# Design review: a minibinder for a Crp/Fnr family transcriptional regulator

Target, a Crp/Fnr family transcriptional regulator from Bacteroidota, possibly one domain of it: MNQILKTHIRKTVDLQEIELEKACSFFEEQHFKKREMIINANDQVNHVYFIVSGLLKLFYTDSDAKEHIISFSMEDWWESDYAAFYTQTKATKSLQCLEDTVVLKLSFDNYQQLLTEVPKMTDFFLKKAIGGHITSQRRILSLMTMSAKERYEQFLKYYPSLLQRIPKTVLASYLGVSRETLSRFFESK

Starting design, a helical minibinder of 92 residues: SEAEKQLKSLISQTNALAAAQAATAKELKKDKSAGAKAELLAAVEALISGLYSIRQQAKKVPDEDEDLHEELEEKEAALQEGLSELKSEIEQ

A model of the two together, with the target as the first chain:
Amino acid sequence: MNQILKTHIRKTVDLQEIELEKACSFFEEQHFKKREMIINANDQVNHVYFIVSGLLKLFYTDSDAKEHIISFSMEDWWESDYAAFYTQTKATKSLQCLEDTVVLKLSFDNYQQLLTEVPKMTDFFLKKAIGGHITSQRRILSLMTMSAKERYEQFLKYYPSLLQRIPKTVLASYLGVSRETLSRFFESK
Amino acid sequence: SEAEKQLKSLISQTNALAAAQAATAKELKKDKSAGAKAELLAAVEALISGLYSIRQQAKKVPDEDEDLHEELEEKEAALQEGLSELKSEIEQ
């Protein structure tokens, strides 16, 4: 578990082995079953999560009980309700496992201590936040300018390994189409 | 198993809500007056609340039966779509 996180951190910042060991010491391993909730809307959000194995969906449920998929997260990715975590307010989103999932979680208190004790991790999290912002801008642009078929084709281009892992109802919701429309996309490709 | 019984119960409840949604849609076709629409909107809101409760309960059932979980999730999604469309029609 720690070796996966060390490798992940080293892709972004140059840390000595002792610094990596110290950074990893702030994380705790947790296992979740498929369909298990990690974050419920209106709960406190005390952690961010690094995904060692599994697949998560981050979603908002509106007043009509419709689930709006904000993002998916797979191995080597980070996820949380970041607004709730960083501002220490209650979650507005929910986070649920689509597969049996193993994470390394970082509490808000440990996040603050980590940045004090391993200062290069400030640069690490900054670079992760910038990458996340770029990805979010890409999704916003695609929602504003692309047809649903074009969004499907873009999804295949960036995340081909996820096509078989995401339930069809969930993928259809993410793309903003019905399941029948999504089935036609599969048949035309 | 207890998870299987829970899932079958939730599927049955979802089917009942779907039948009520279909009945509400039929009533809307018969009478589009403002008073009738207000009553039908209240009925739709109650069905939406019921769907929300079913979804919350389903999240607590252990993942021991993939086929039943998938069946329930598909029925929930179909019901949600039907309720959303009906609500939009009433509000037009």

The site on the target consists mostly of loops and strands. One loop carries the basic Lys33, Lys34 and Arg35, along with Met37. A second stretch runs through Thr61, Ser63, Asp64, Ala65, Lys66 and Glu67, while Gln96 on a strand and Arg179 on a helix complete the surface.

All structures and binding outcomes here are computed predictions, with no experimental measurement behind them. Each round makes substitutions in the current lead, the best binder so far, and is compared with it. At first that is the starting design, which cannot be placed on the target with confidence.

## The binder's second and third helices and their connecting loop

Round 1 makes Glu74Gln and Gln80Leu in helix 3, where neither original residue has an assignable contact. Predicted affinity is lower, and the binding position stays uncertain. The pair removes a negative charge and adds hydrophobic surface, but the two effects cannot be separated.

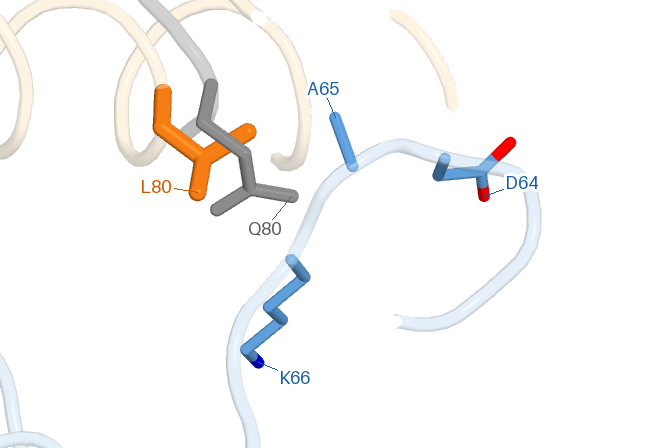
Gln80Leu is shown with target Asp64, Ala65 and Lys66, with the old side chain in gray, the new one in orange and target residues in blue. In every panel, a dashed line is a polar contact in that particular model; a bond that most other predictions lack is treated as absent in the text.

Round 2 tries Asp63Ile at a loop residue with no established partner. This lowers predicted affinity, and no reliable pose appears. Aspartate often suits turns better than the branched isoleucine does, so the cost may lie in the loop's shape.

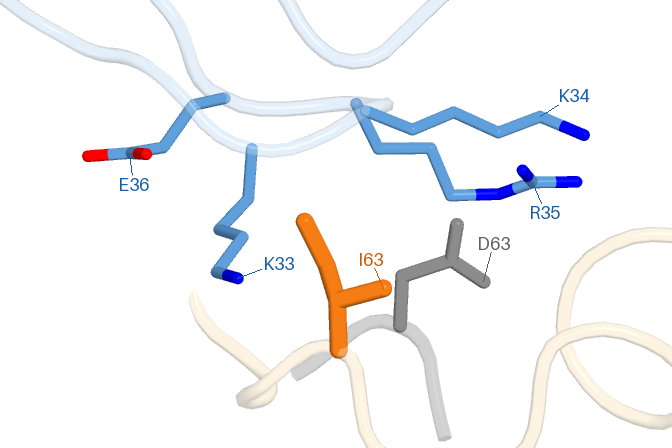
Asp63Ile is shown with target Lys33, Lys34, Arg35 and Glu36.

Round 3 adds a charge to each helix through Ile48Lys and Gln80Glu, with the original contacts unknown. The variant has lower predicted affinity and no dependable interface to explain why.

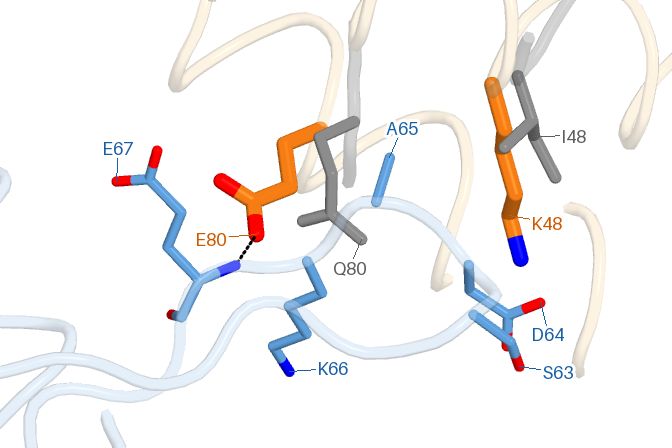
Gln80Glu and Ile48Lys appear with the target stretch from Ser63 to Glu67.

In round 4, Ile48Phe enlarges a hydrophobic side chain and Glu66Asp shortens an acidic one, neither with a defined partner. Predicted affinity falls. Placement remains unresolved, leaving the cause open.

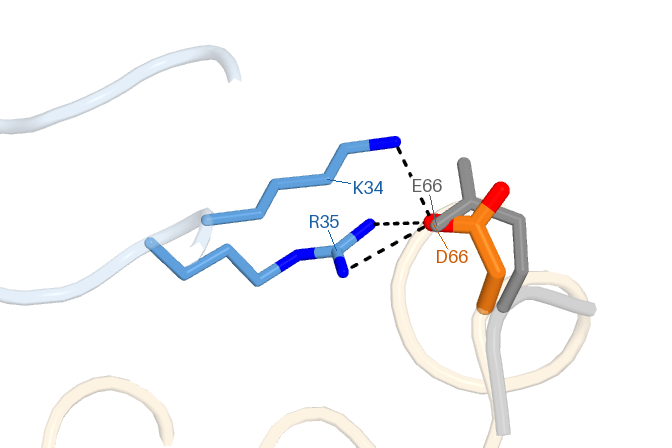
Glu66Asp is drawn with target Lys34 and Arg35.

Round 5 makes Arg55Trp in helix 2, where the arginine's contacts are undetermined. The result is lower predicted affinity, still without a settled pose. The arginine's charge or flexibility may be worth more here than a large ring.

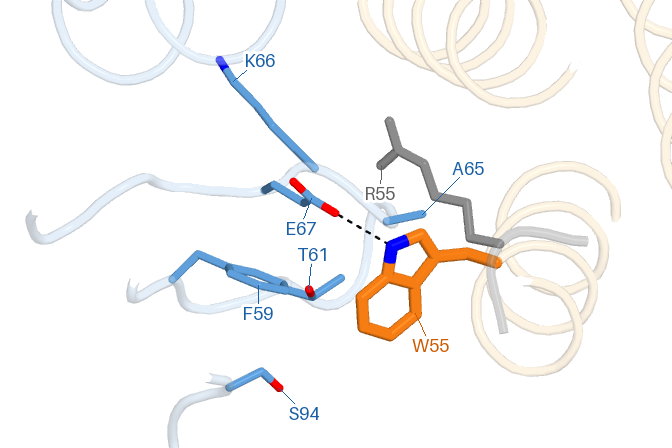
Arg55Trp is shown with target Phe59, Thr61, Ala65, Lys66, Glu67 and Ser94.

Round 6 combines His69Asn and Glu73Asp, shrinking side chains a turn apart on helix 3 that have no known partners. Predicted affinity is lower. Lost reach could matter, though the model is too uncertain to show it.

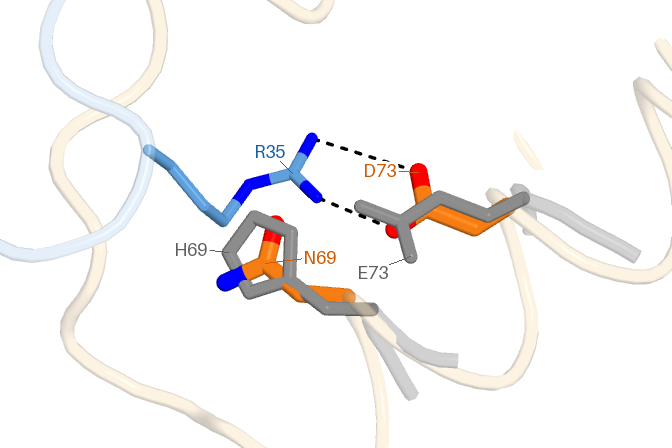
His69Asn and Glu73Asp appear with target Arg35.

Round 7 pairs Ile48Asp with Glu73Tyr, again without prior contacts to consult. Affinity is predicted to be lower, and the binder finds no clear position. Aspartate's weak preference for helices is one possible contributor.

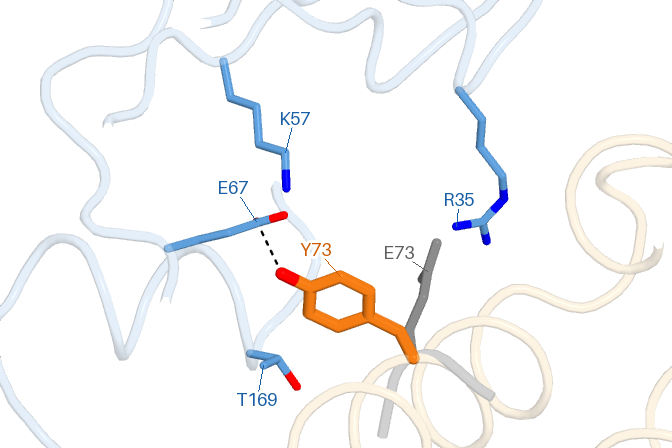
Glu73Tyr is drawn with target Arg35, Lys57, Glu67 and Thr169.

Round 8 replaces helix 3 acids of undetermined role through Glu70Tyr and Glu73Leu. Predicted affinity drops, so the starting design remains the current lead. The extra hydrophobic surface yields no convincing interface.

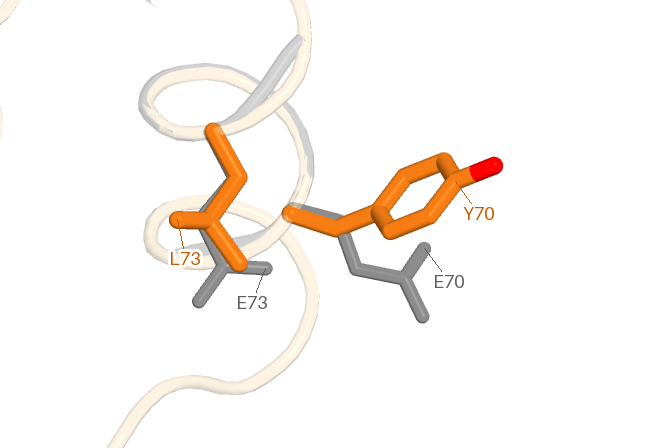
Glu73Leu and Glu70Tyr are shown with the old binder laid onto the new pose and no target residue near enough to draw.

Round 9 makes Lys59Tyr in helix 2, where the lysine has no assignable contact. Predicted affinity is far higher, and the variant becomes the current lead. The binder now has a well-defined pose, with its Tyr59 resting against target Met37 and Gln96 and hydrogen bonding to target Glu67. Tyrosine probably suits this mixed patch because its rigid ring covers nonpolar atoms while its hydroxyl meets the carboxylate.

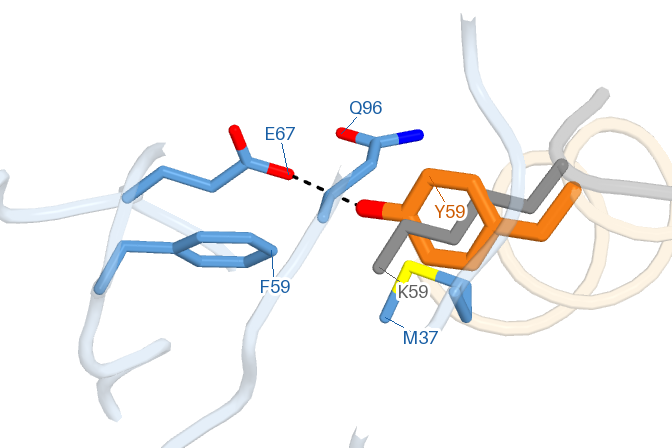
Lys59Tyr is shown with target Met37, Phe59, Glu67 and Gln96.

## The target's basic loop and neighbouring strands

Round 10 makes Tyr59Glu and Glu73Asn. In the current lead, the tyrosine contacts target Met37, Gln96 and Glu67, and binder Glu73 forms a salt bridge with target Arg35. Predicted affinity is far lower, and the pose becomes unreliable. A glutamate lacks the ring and might repel target Glu67, while asparagine cannot form a salt bridge; either could account for the loss.

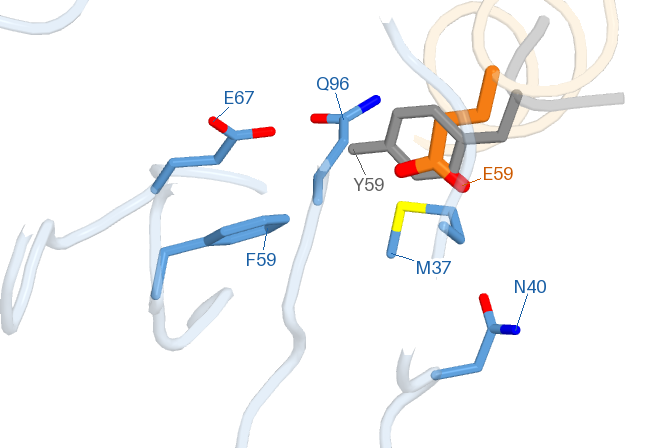
Tyr59Glu appears with target Met37, Asn40, Phe59, Glu67 and Gln96.

Round 11 introduces Glu66Lys and Gln80Arg. Binder Glu66 pairs with the charges of target Lys34 and Arg35, and binder Gln80 hydrogen bonds to the backbone of target Asp64 while lying against target Ala65 and Lys66. Predicted affinity falls steeply, and no clear placement survives. Both substitutions put positive charge where basic target residues lie, making repulsion a plausible cause.

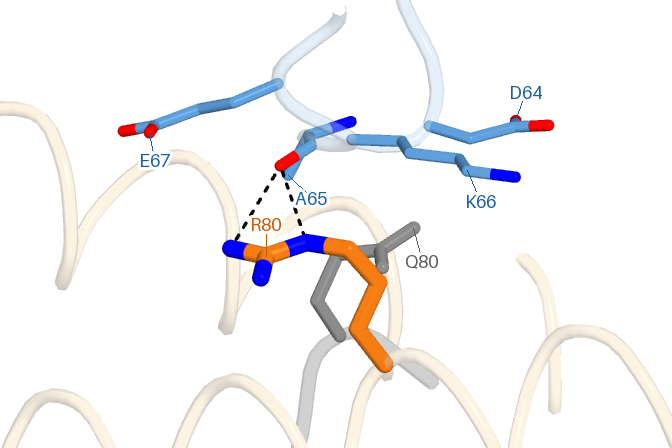
Gln80Arg is drawn with target Asp64, Ala65, Lys66 and Glu67.

Round 12 combines Ile48Phe with Asp63Asn. The isoleucine touches target Asp64, and the aspartate sits against target Lys34 and Arg35, forming a salt bridge with the latter. Predicted affinity is higher, and both substitutions enter the current lead.

Binder Asn63 trades the salt bridge for a hydrogen bond to the backbone of target Lys34, staying against target Arg35. Binder Phe48 still meets target Asp64. Elsewhere, binder Tyr52 gains contact with target Asp62 and binder Tyr59 with target Phe59, although binder Glu45 nears the like charge of target Asp64. Asparagine's ability to donate a hydrogen bond may help, but neither substitution can be credited alone.

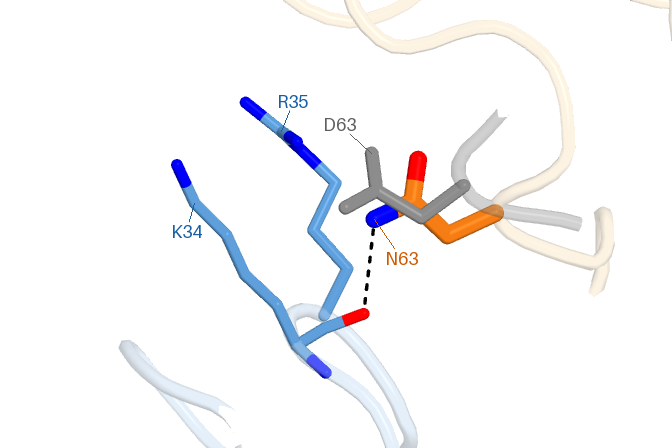
Asp63Asn is shown with target Lys34 and Arg35.

Round 13 tries Asn63Gln and Glu81Trp. The asparagine holds the backbone of target Lys34, whereas the glutamate only grazes target Ser178 and Arg179. The pair gives much lower predicted affinity. Binder Gln63 lies against target Lys34 and Arg35 and hydrogen bonds to the arginine, but the backbone bond is gone. Binder Trp81 settles against target Val177 and Ser178.

Although binder Tyr59 regains target Gln96, binder Tyr52 loses target Asp62, and binder Arg55 loses its packing against target Ala65 and Glu67. The larger side chains may shift the binder, so that new contacts come at the expense of more useful ones.

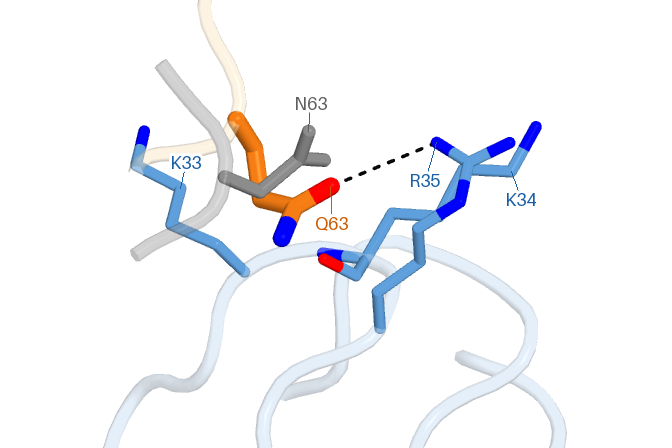
Asn63Gln appears with target Lys33, Lys34 and Arg35.

Round 14 makes Tyr59Lys and Glu70Asp. Here the tyrosine covers target Met37 and Phe59 and hydrogen bonds to target Thr61 and Glu67, while the glutamate just brushes target Lys34 and Arg35. Predicted affinity is far lower, with no trustworthy pose. Removing the tyrosine is the likelier cause, since it reverses round 9, though Glu70Asp may contribute.

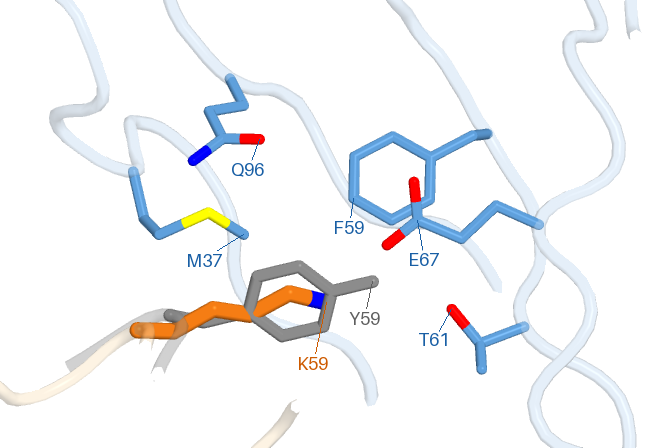
Tyr59Lys is drawn with target Met37, Phe59, Thr61, Glu67 and Gln96.

## The target's edge from Asp64 to Glu67

Round 15 pairs Phe48Gly with Gln80Tyr. The phenylalanine leans on target Asp64, and the glutamine bonds to that residue's backbone and touches target Lys66. Predicted affinity drops sharply. Binder Gly48 scarcely reaches target Ser63, and binder Tyr80 contacts target Asp64 and Lys66 without the backbone bond. Binder Glu66 also stops packing against target Lys34, while binder Glu45 is no longer close to target Asp64. Lost packing, the missing bond and glycine's tendency to loosen helices could all contribute.

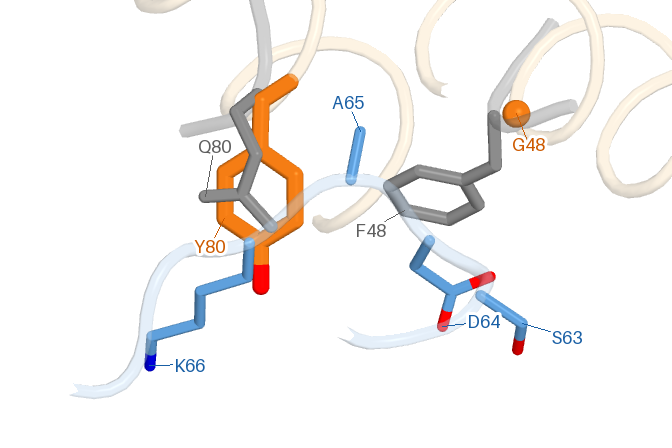
Gln80Tyr and Phe48Gly are shown with target Ser63, Asp64, Ala65 and Lys66.

Round 16 makes Phe48Ile and Gly82Ala. The phenylalanine contacts target Asp64, and the glycine, in helix 3, has no persistent partner on the target. Predicted affinity rises, making this the current lead. Binder Ile48 keeps the contact with target Asp64, and binder Ala82 makes no lasting contact.

Hydrogen bonds appear from binder Asn63 to target Arg35 and from binder Ser84 to target Asp64, and binder Tyr59 again meets target Gln96. The close approach of binder Glu45 to target Asp64 disappears, as does packing of binder Leu51 and Tyr52 on target Ala65 and Asp62, respectively. Alanine may steady the helix, and isoleucine may allow a better fit around target Asp64, but their shares are unknown.

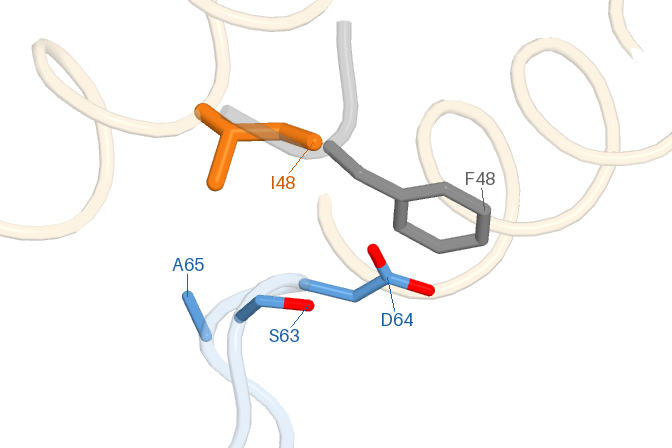
Phe48Ile appears with target Ser63, Asp64 and Ala65.

Round 17 introduces Arg55Phe and Gln80Ala. The arginine hydrogen bonds to the backbone of target Ala65 and forms a salt bridge with target Glu67; the glutamine bonds to the backbone of target Asp64 and lies along target Ala65 and Lys66. Much lower predicted affinity follows, and the binder's position becomes uncertain. Neither new side chain can replace those polar bonds, which probably explains the loss.

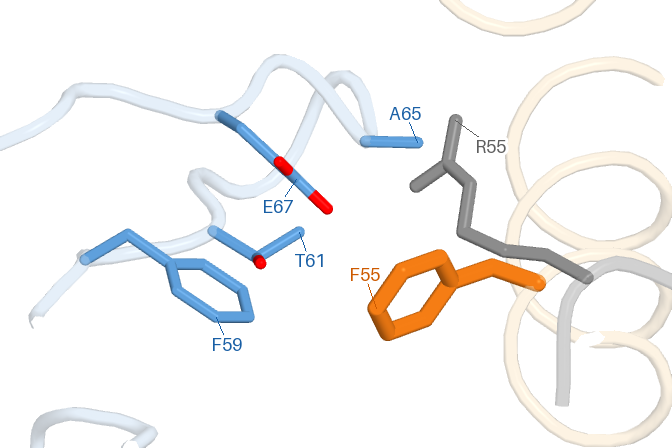
Arg55Phe is drawn with target Phe59, Thr61, Ala65 and Glu67.

Round 18 combines Tyr59Lys and His69Ile. The tyrosine engages target Met37, Gln96 and Glu67, and the histidine rests on target Arg35. Predicted affinity is far lower, and the defined pose is lost. The common factor with rounds 10 and 14 is removal of the tyrosine, which is the probable cause; the effect of His69Ile alone is unknown.

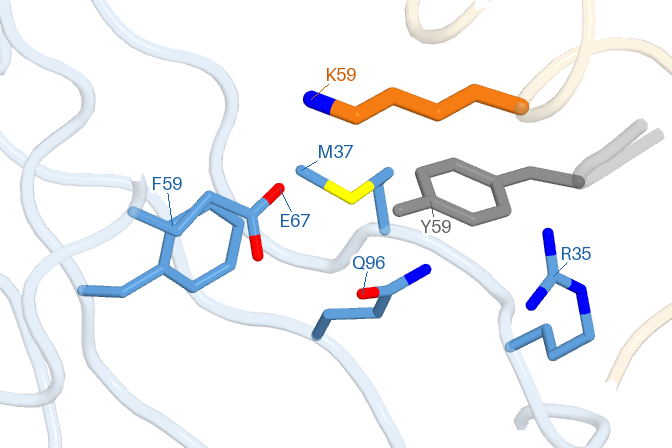
Tyr59Lys is shown with target Arg35, Met37, Phe59, Glu67 and Gln96.

## The whole interface

The best design comes from round 16, with far higher predicted affinity than the start. It carries Lys59Tyr, Asp63Asn and Gly82Ala, and position 48 is back to isoleucine.

Final sequence: SEAEKQLKSLISQTNALAAAQAATAKELKKDKSAGAKAELLAAVEALISGLYSIRQQAYKVPNEDEDLHEELEEKEAALQEALSELKSEIEQ

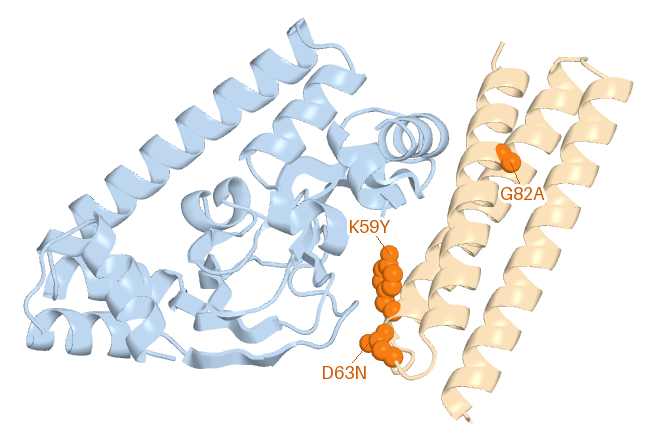
The final complex is shown with the target in pale blue, the binder in pale orange and side chains that differ from the start as orange spheres.

Above all, the predictions favor tyrosine at binder position 59, with its ring against target Met37 and Gln96 and its hydroxyl bonded to target Glu67. It is the only gain traced to a single substitution, and every variant that replaces it with lysine or glutamate loses the pose.

Facing target Lys34 and Arg35, they favor acidic binder residues at 66 and 73, with His69 alongside and a short amide at 63 that can reach the target's backbone. Along the target's Asp64 to Glu67 edge, they favor hydrogen bond donors, with binder Arg55 and Gln80 engaging the backbone. Target Asp64 also receives packing from binder Ile48, a hydrogen bond from binder Ser84 and a salt bridge from binder Lys87, while binder Tyr52 rests on target Thr61. Alanine at binder position 82 may support helix 3. These preferences rest mostly on paired substitutions or modelled contacts alone, so they are less certain.

The predictions argue against positive charge facing the target's basic loop, glycine or a charged residue at binder position 48, and bulkier residues at 63 and 81 together. They also disfavor trading the backbone-bonding side chains at 55 and 80 for aromatic or nonpolar ones.